Client: The target is a GIY-YIG domain-containing protein from unclassified Candidatus Aminicenantes: MMGFTRWGYYFYGPFSDLDELSDTPGVYVLLCEIGKNILDVGESENVRARVKNHERSDCWRENCFGAIIYSVTYILDEEERRELEKRIRESERVACGER

The starting nanobody is: EVQLLESGGGLVQAGDSLRLSCAASGRTVSKLTMGWFRQAPGKEREFVAAIIWSSGSTYYADSVKGRFTISRDNAKNTVYLQMNSLKPEDTAIYYCAAGYQIGPKGSTPPEAYHYWGQGTQVTVSS

Co-folded model of the target and the binder:
Amino acid sequence: MMGFTRWGYYFYGPFSDLDELSDTPGVYVLLCEIGKNILDVGESENVRARVKNHERSDCWRENCFGAIIYSVTYILDEEERRELEKRIRESERVACGER
Amino acid sequence: EVQLLESGGGLVQAGDSLRLSCAASGRTVSKLTMGWFRQAPGKEREFVAAIIWSSGSTYYADSVKGRFTISRDNAKNTVYLQMNSLKPEDTAIYYCAAGYQIGPKGSTPPEAYHYWGQGTQVTVSS
């Protein structure tokens, strides 16, 4: 289980272990393992650090019965990351995070 | 709308060198990761080498490390693959590819590349 293509990009994951994420610019998508609902999506210059210390983690736990799993695509260009994040939020129901 | 055009393939003897070129046209290349893949008859397309245009960072498949070198020429929007000490096992169609993603461990699967050239044949005889 190495990855998948969605939203026009190749994503690594999904992972259960946060240590599978890299200290690298990218776009992350968090899902609840049960039901596969999308909990959150975001972009960062350091995905692992962002997800590890994310202020919305209480929202994730409130919206997931079971394990949280992590998917990521790594993209250096900030404009491309922001566009992908926007595309995902516009096309999917995302439980946490605001517009 | 990036167009990629490979050149430089041919027939050579084992031990020879070849230099492949990939000219990129269209949108600005500075956002791209550029890569070389190869495909021998009856086999899947395999990663050879990649370069991140902006940083110049390079990555290589284990099978080509020490023999192949990827480089770029900013003025010509061109990526090169210098292939030294060629072996019959290097015989393949070589494809240039480009995309916006990077692999944190170097190699990335073909699915991570958005643009592809038509390929150039390299044949290495013993």

Consultant: The structures and binding effects discussed here may be plausible, but all are computed and none is measured.

Client: Numbering sequentially along each chain, what does S54I/Y100F do? In CDR2, S54 grazes target L76, and in CDR3, Y100 packs against target E80.

Consultant: Predicted affinity is about the same, so the starting design stays. F100 still packs against E80, which suggests the tyrosine hydroxyl is dispensable. I54 finds no lasting contact.

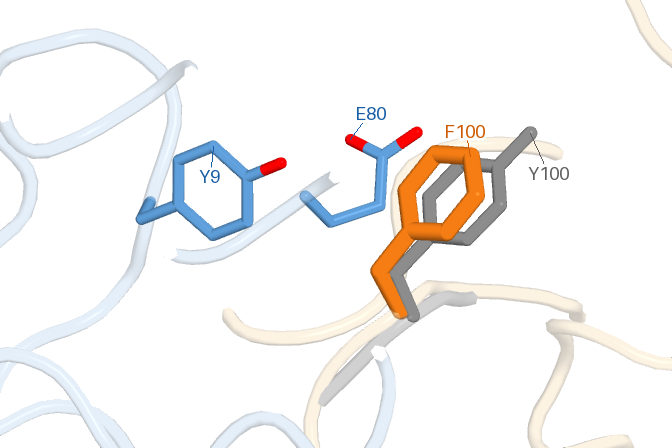
Y100F beside target Y9 and E80, with the old side chain in gray, the new one in orange and target residues in blue. Dashes in these pictures mark polar contacts in a single prediction; some don't hold up in repeat predictions, and the text doesn't count them.

Client: What about S54T/S107E? Like S54, S107 in CDR3 makes only a glancing contact, in its case with target Y12.

Consultant: The ranking hardly moves, and neither substitution is kept. T54 has no consistent partner and E107 only brushes Y12, so both seem to sit at the margin of the interface.

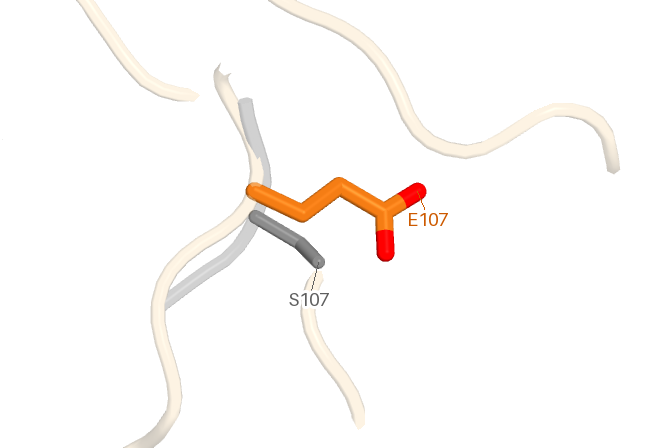
S107E, with no target residue near enough to be drawn.

Client: In K31Y/P104H, the CDR1 lysine has salt bridges to target D77 and E79, while the CDR3 proline rests against target Y12 and Y74.

Consultant: This mutant ranks far lower, with no reliable bound structure. Tyrosine lacks the charge to pair with those acids, and histidine gives up proline's compact, rigid ring. Either loss could be responsible.

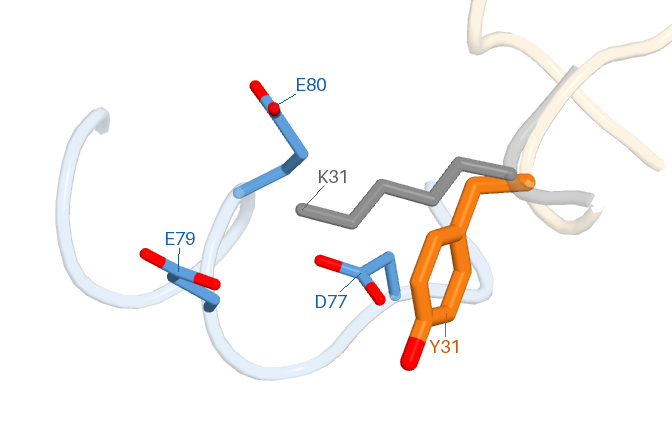
K31Y overlaid on the earlier pose, with target D77, E79 and E80.

Client: How does I102E/A112V fare? In CDR3, I102 lies against target Y74 and L76 and forms a backbone-to-backbone hydrogen bond with Y74. A112 just reaches target Y10.

Consultant: It is predicted to weaken binding greatly, and its placement becomes uncertain. A carboxylate against aromatic and aliphatic side chains is probably costly, though the bulkier V112 may contribute.

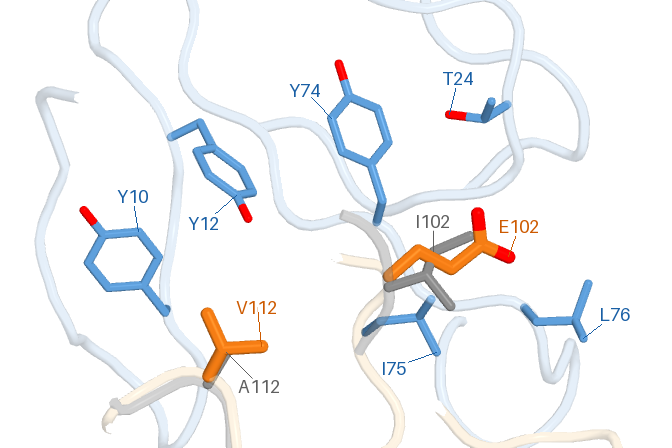
I102E/A112V with target Y10, Y12, T24, Y74, I75 and L76.

Client: P104I/P109T replaces two CDR3 prolines, the first against target Y12 and Y74 and the second against target Y10.

Consultant: The modelled interaction gets much weaker, and no dependable pose emerges. Proline rings sit well on aromatic faces and restrain the backbone, so replacing both may cost packing and loop shape together.

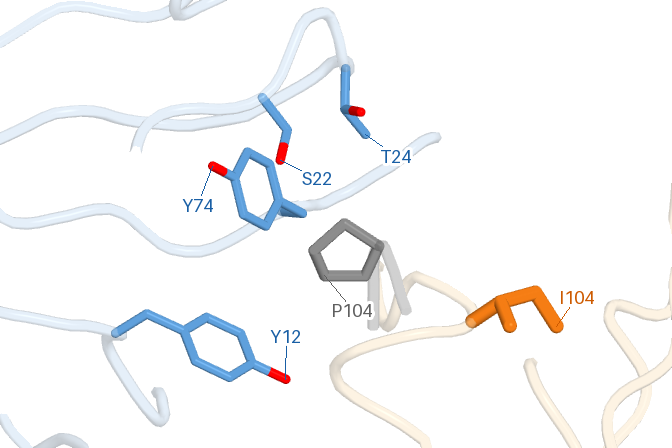
P104I overlaid on the earlier pose, with target Y12, S22, T24 and Y74.

Client: And I102T/H114A? I102 covers target Y74 and L76, and H114 in CDR3 hydrogen-bonds to the backbone of target G8.

Consultant: Predicted affinity is far lower, without a trustworthy model of the complex. Threonine offers less hydrophobic surface than isoleucine, and alanine's side chain cannot hydrogen-bond. Their shares of the loss can't be separated.

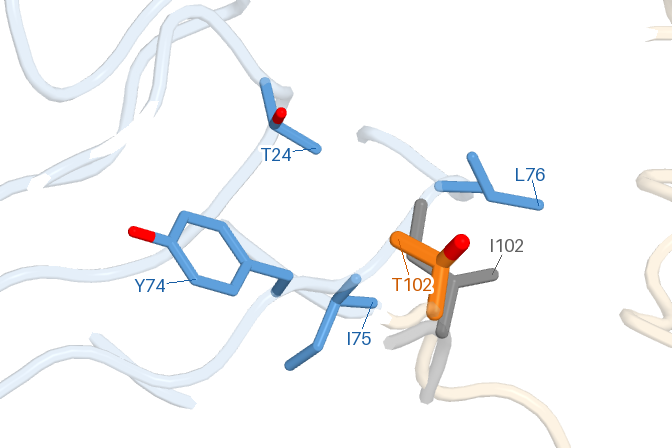
I102T with target T24, Y74, I75 and L76.

Client: I102F/P104F puts phenylalanines at the two positions flanking target Y74, where I102 also touches target L76 and P104 touches target Y12.

Consultant: It ranks far below the starting design. Yet F102 keeps the backbone bond and packs against target T24, Y74, I75 and L76, while F104 still meets Y12 and Y74. Binder I52 does lose its packing on L76, but the contacts don't readily explain so large a drop.

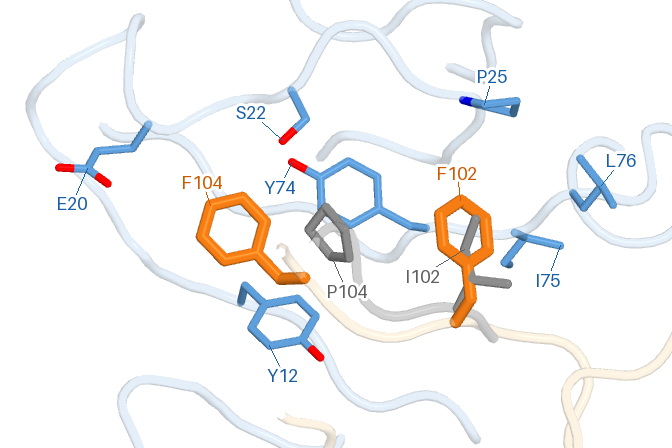
I102F/P104F with target Y12, E20, S22, P25, Y74, I75 and L76.

Client: What happens with Y100G/Q101L? Y100 leans on target E80. Its neighbor Q101 packs against target Y9 and Y10, and hydrogen-bonds to target T73 and the Y10 backbone.

Consultant: These substitutions are predicted to destabilize the complex severely, leaving the pose unresolved. Leucine cannot reproduce the glutamine amide's hydrogen bonds, and glycine removes packing while probably loosening the loop.

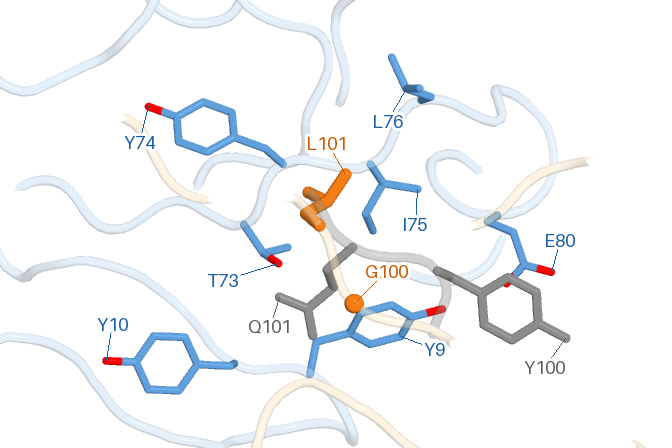
Y100G/Q101L overlaid on the earlier pose, with target Y9, Y10, T73, Y74, I75, L76 and E80.

Client: Y100D/S107R introduces charges where Y100 meets target E80 and S107 skims target Y12.

Consultant: The modelled interaction weakens sharply, and the binder can't be placed with confidence. Repulsion between D100 and E80 is a plausible cause, although the long arginine could also interfere.

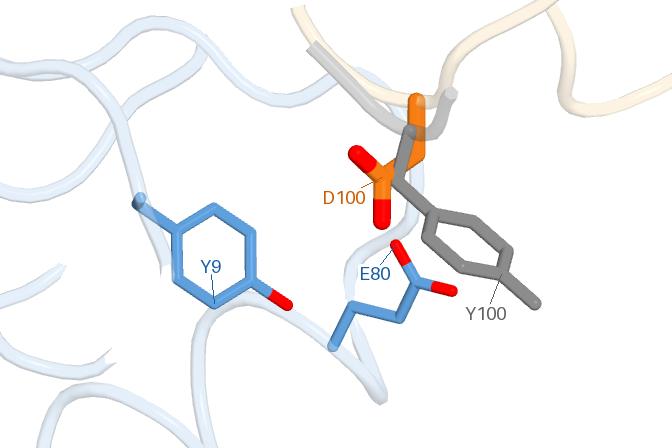
Y100D with target Y9 and E80.

Client: What of I52F/P104D? I52 in CDR2 packs against target L76, and P104 against target Y12 and Y74.

Consultant: That pair ranks much lower and yields no convincing pose. Aspartate brings a charge to an aromatic patch, and phenylalanine may be too large beside L76.

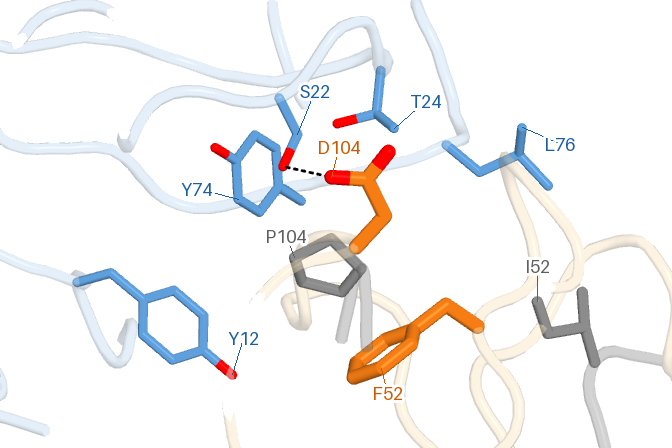
I52F/P104D with target Y12, S22, T24, Y74 and L76.

Client: I52L/T108Y swaps the isoleucine on target L76 for its isomer, and enlarges a CDR3 threonine that lightly touches target Y12.

Consultant: Binding is predicted to be much weaker, and the bound arrangement is unclear. Leucine branches differently and might fit less well, or the tyrosine may crowd the loop. The conservative substitution can't be judged alone here.

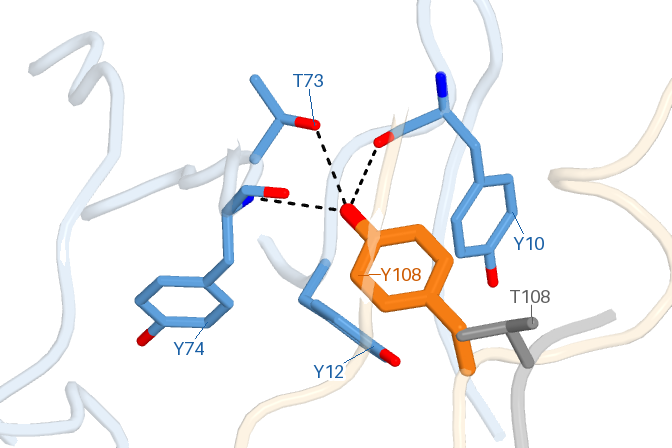
T108Y with target Y10, Y12, T73 and Y74.

Client: How about I52T/P109W, where I52 contacts target L76 and P109 contacts target Y10?

Consultant: Predicted affinity falls a long way, with no well-defined complex, so the starting design remains the best so far. Threonine probably covers L76 less well, and tryptophan replaces a small ring that restrains the backbone with a very bulky side chain.

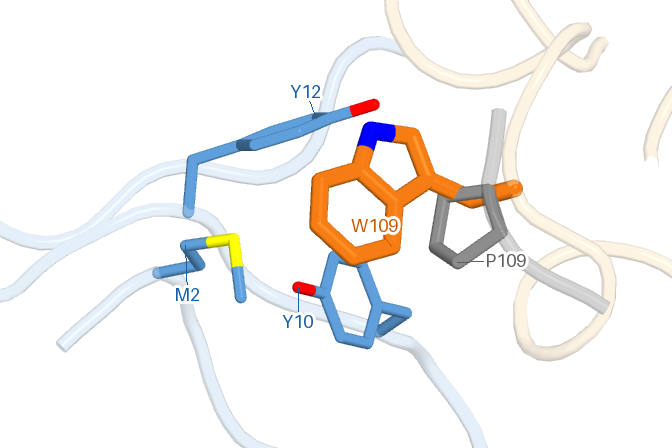
P109W overlaid on the earlier pose, with target M2, Y10 and Y12.

Client: Y100P/H114R changes the tyrosine against target E80 and the histidine bonded to the backbone of target G8.

Consultant: It ranks higher and becomes the best design so far. P100 still packs against E80, and R114 forms a salt bridge with that same glutamate, although binder K31 loses its bridge to target E79. The new charge pair may help, as may a stiffer loop, but neither substitution is seen alone.

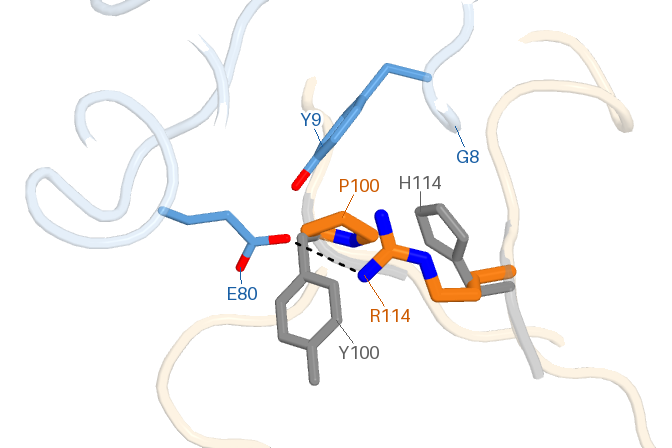
Y100P/H114R with target G8, Y9 and E80.

Client: On that design, what does T108N/R114M do? T108 brushes target Y12, and R114 pairs with target E80.

Consultant: The modelled interaction is essentially unchanged, so T108 and R114 stay. N108 hydrogen-bonds to Y12, M114 packs against target Y9, and binder P104 trades target S22 for Y12. Either the new contacts offset the lost salt bridge, or that bridge contributes little.

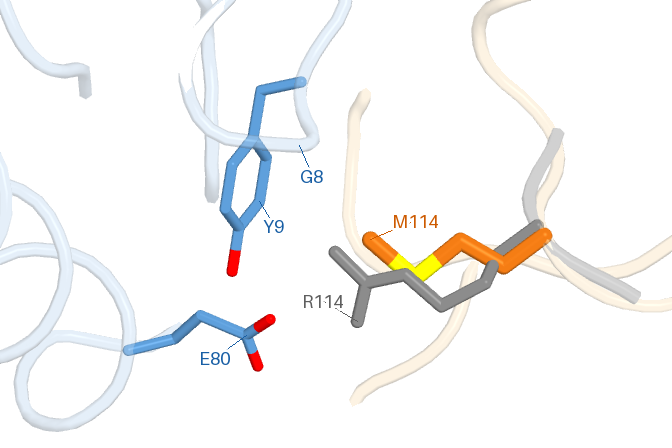
R114M with target G8, Y9 and E80.

Client: G103P/K105Y alters two CDR3 residues. G103 has only slight contact with target Y12, and K105 has no steady partner.

Consultant: This is predicted to strengthen binding, and both substitutions join the best design so far. Y105 packs against target M1, Y12, F15, S22 and Y74, and hydrogen-bonds to target Y74 and the E20 backbone. Tyrosine suits such a site, with a ring for the aromatic cluster and a hydroxyl for polar partners. P103 still only grazes Y12 but may steady the loop, so the credit could be shared.

Elsewhere, binder I102 gains contact with target I75, while binder P104 and A112 lose target T24 and Y10, respectively.

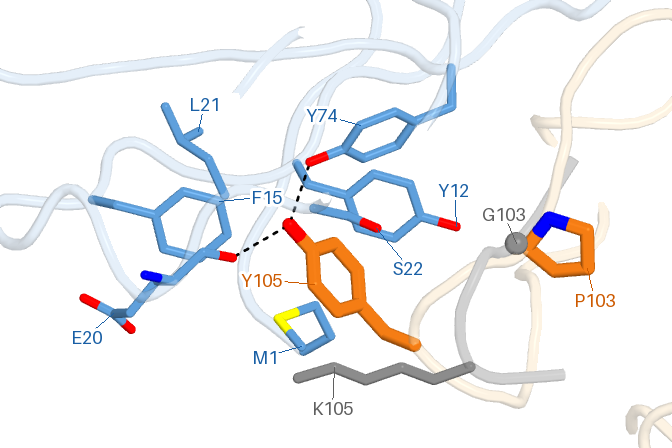
G103P/K105Y with target M1, Y12, F15, E20, L21, S22 and Y74.

Client: What about P103A/E111L? P103 skims target Y12, and E111 in CDR3 lightly touches target T5 and Y10.

Consultant: The mutant ranks lower than the best design so far and is set aside. A103 and L111 make the same faint contacts, but binder R114 loses a hydrogen bond to target Y9. Alanine may relax the loop, or leucine may suit that partly polar edge less well than glutamate.

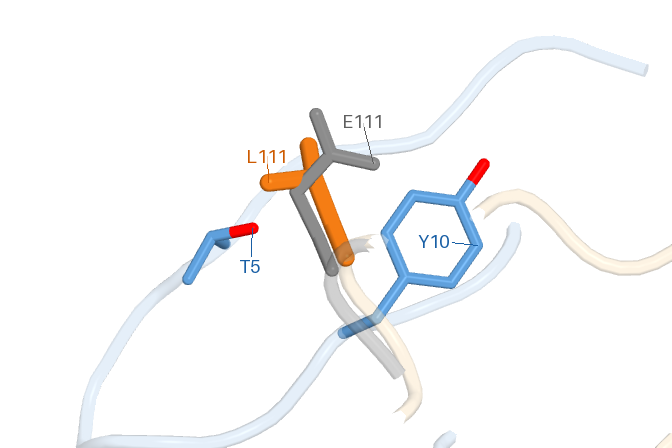
E111L with target T5 and Y10.

Client: And T33V/S107T? T33 in CDR1 has no regular target contact, and S107 just touches target Y12.

Consultant: Together they are predicted to stabilize the complex, and both are kept. V33 brushes target L76, while T107 packs against target M1 and makes a backbone hydrogen bond with Y12. Binder I52 regains packing on L76, and binder P100 forms a backbone-to-backbone bond with it. Binder I102 exchanges target I75 for P25, and binder K31 loses packing on target D77 but keeps the salt bridge. Each substitution adds a little nonpolar surface, which may improve the fit.

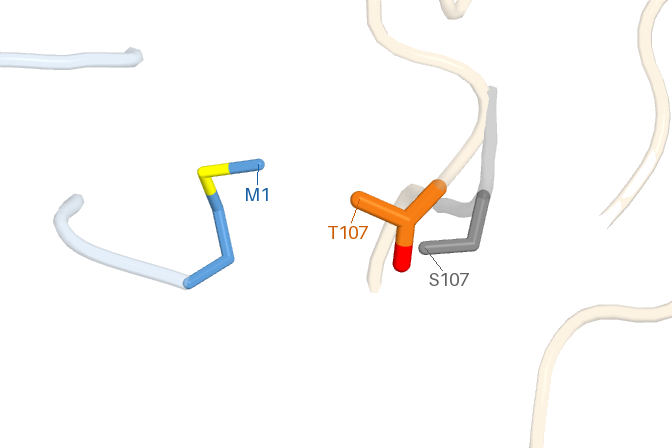
S107T with target M1.

Client: Which design is best overall?

Consultant: The one carrying T33V/Y100P/G103P/K105Y/S107T/H114R, which ranks far higher than the start and has a confidently predicted interface: EVQLLESGGGLVQAGDSLRLSCAASGRTVSKLVMGWFRQAPGKEREFVAAIIWSSGSTYYADSVKGRFTISRDNAKNTVYLQMNSLKPEDTAIYYCAAGPQIPPYGTTPPEAYRYWGQGTQVTVSS

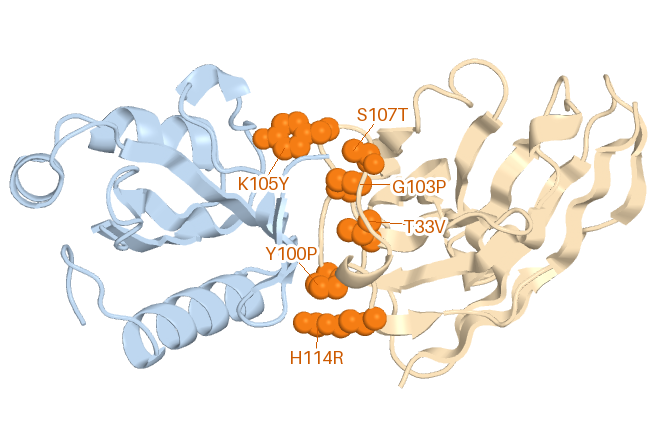
The whole final complex, with the target in pale blue, the binder in pale orange and side chains that differ from the start as orange spheres.

Client: So what does this target want from a binder?

Consultant: The predictions favor a proline-rich CDR3 laid across the target's tyrosines, with backbone bonds from binder P100 and I102 to target L76 and Y74. They favor glutamine at binder 101 for hydrogen bonds to target Y10 and T73, isoleucine at 102 for Y74 and L76, and prolines at 104 and 109 against the aromatic rings. Tyrosine at binder 105 reaches the patch around target Y12, F15 and Y74, with threonine at 107 against target M1.

Around that core, they favor binder I52 and V33 near target L76, K31 opposite target D77, E111 bonded to target T5, and R114 opposite target E80, though methionine at 114 does about as well alongside N108. Binder position 54 appears tolerant.

The predictions argue against acids at binder 100, 102 or 104, large aromatics at 52, 102, 104, 108 or 109, and giving up K31 or Q101. Every mutant that replaces I52, I102, P104 or P109 ranks far lower, even when it stays hydrophobic. Because substitutions come in pairs, these preferences are inferences, firmest where several mutants agree.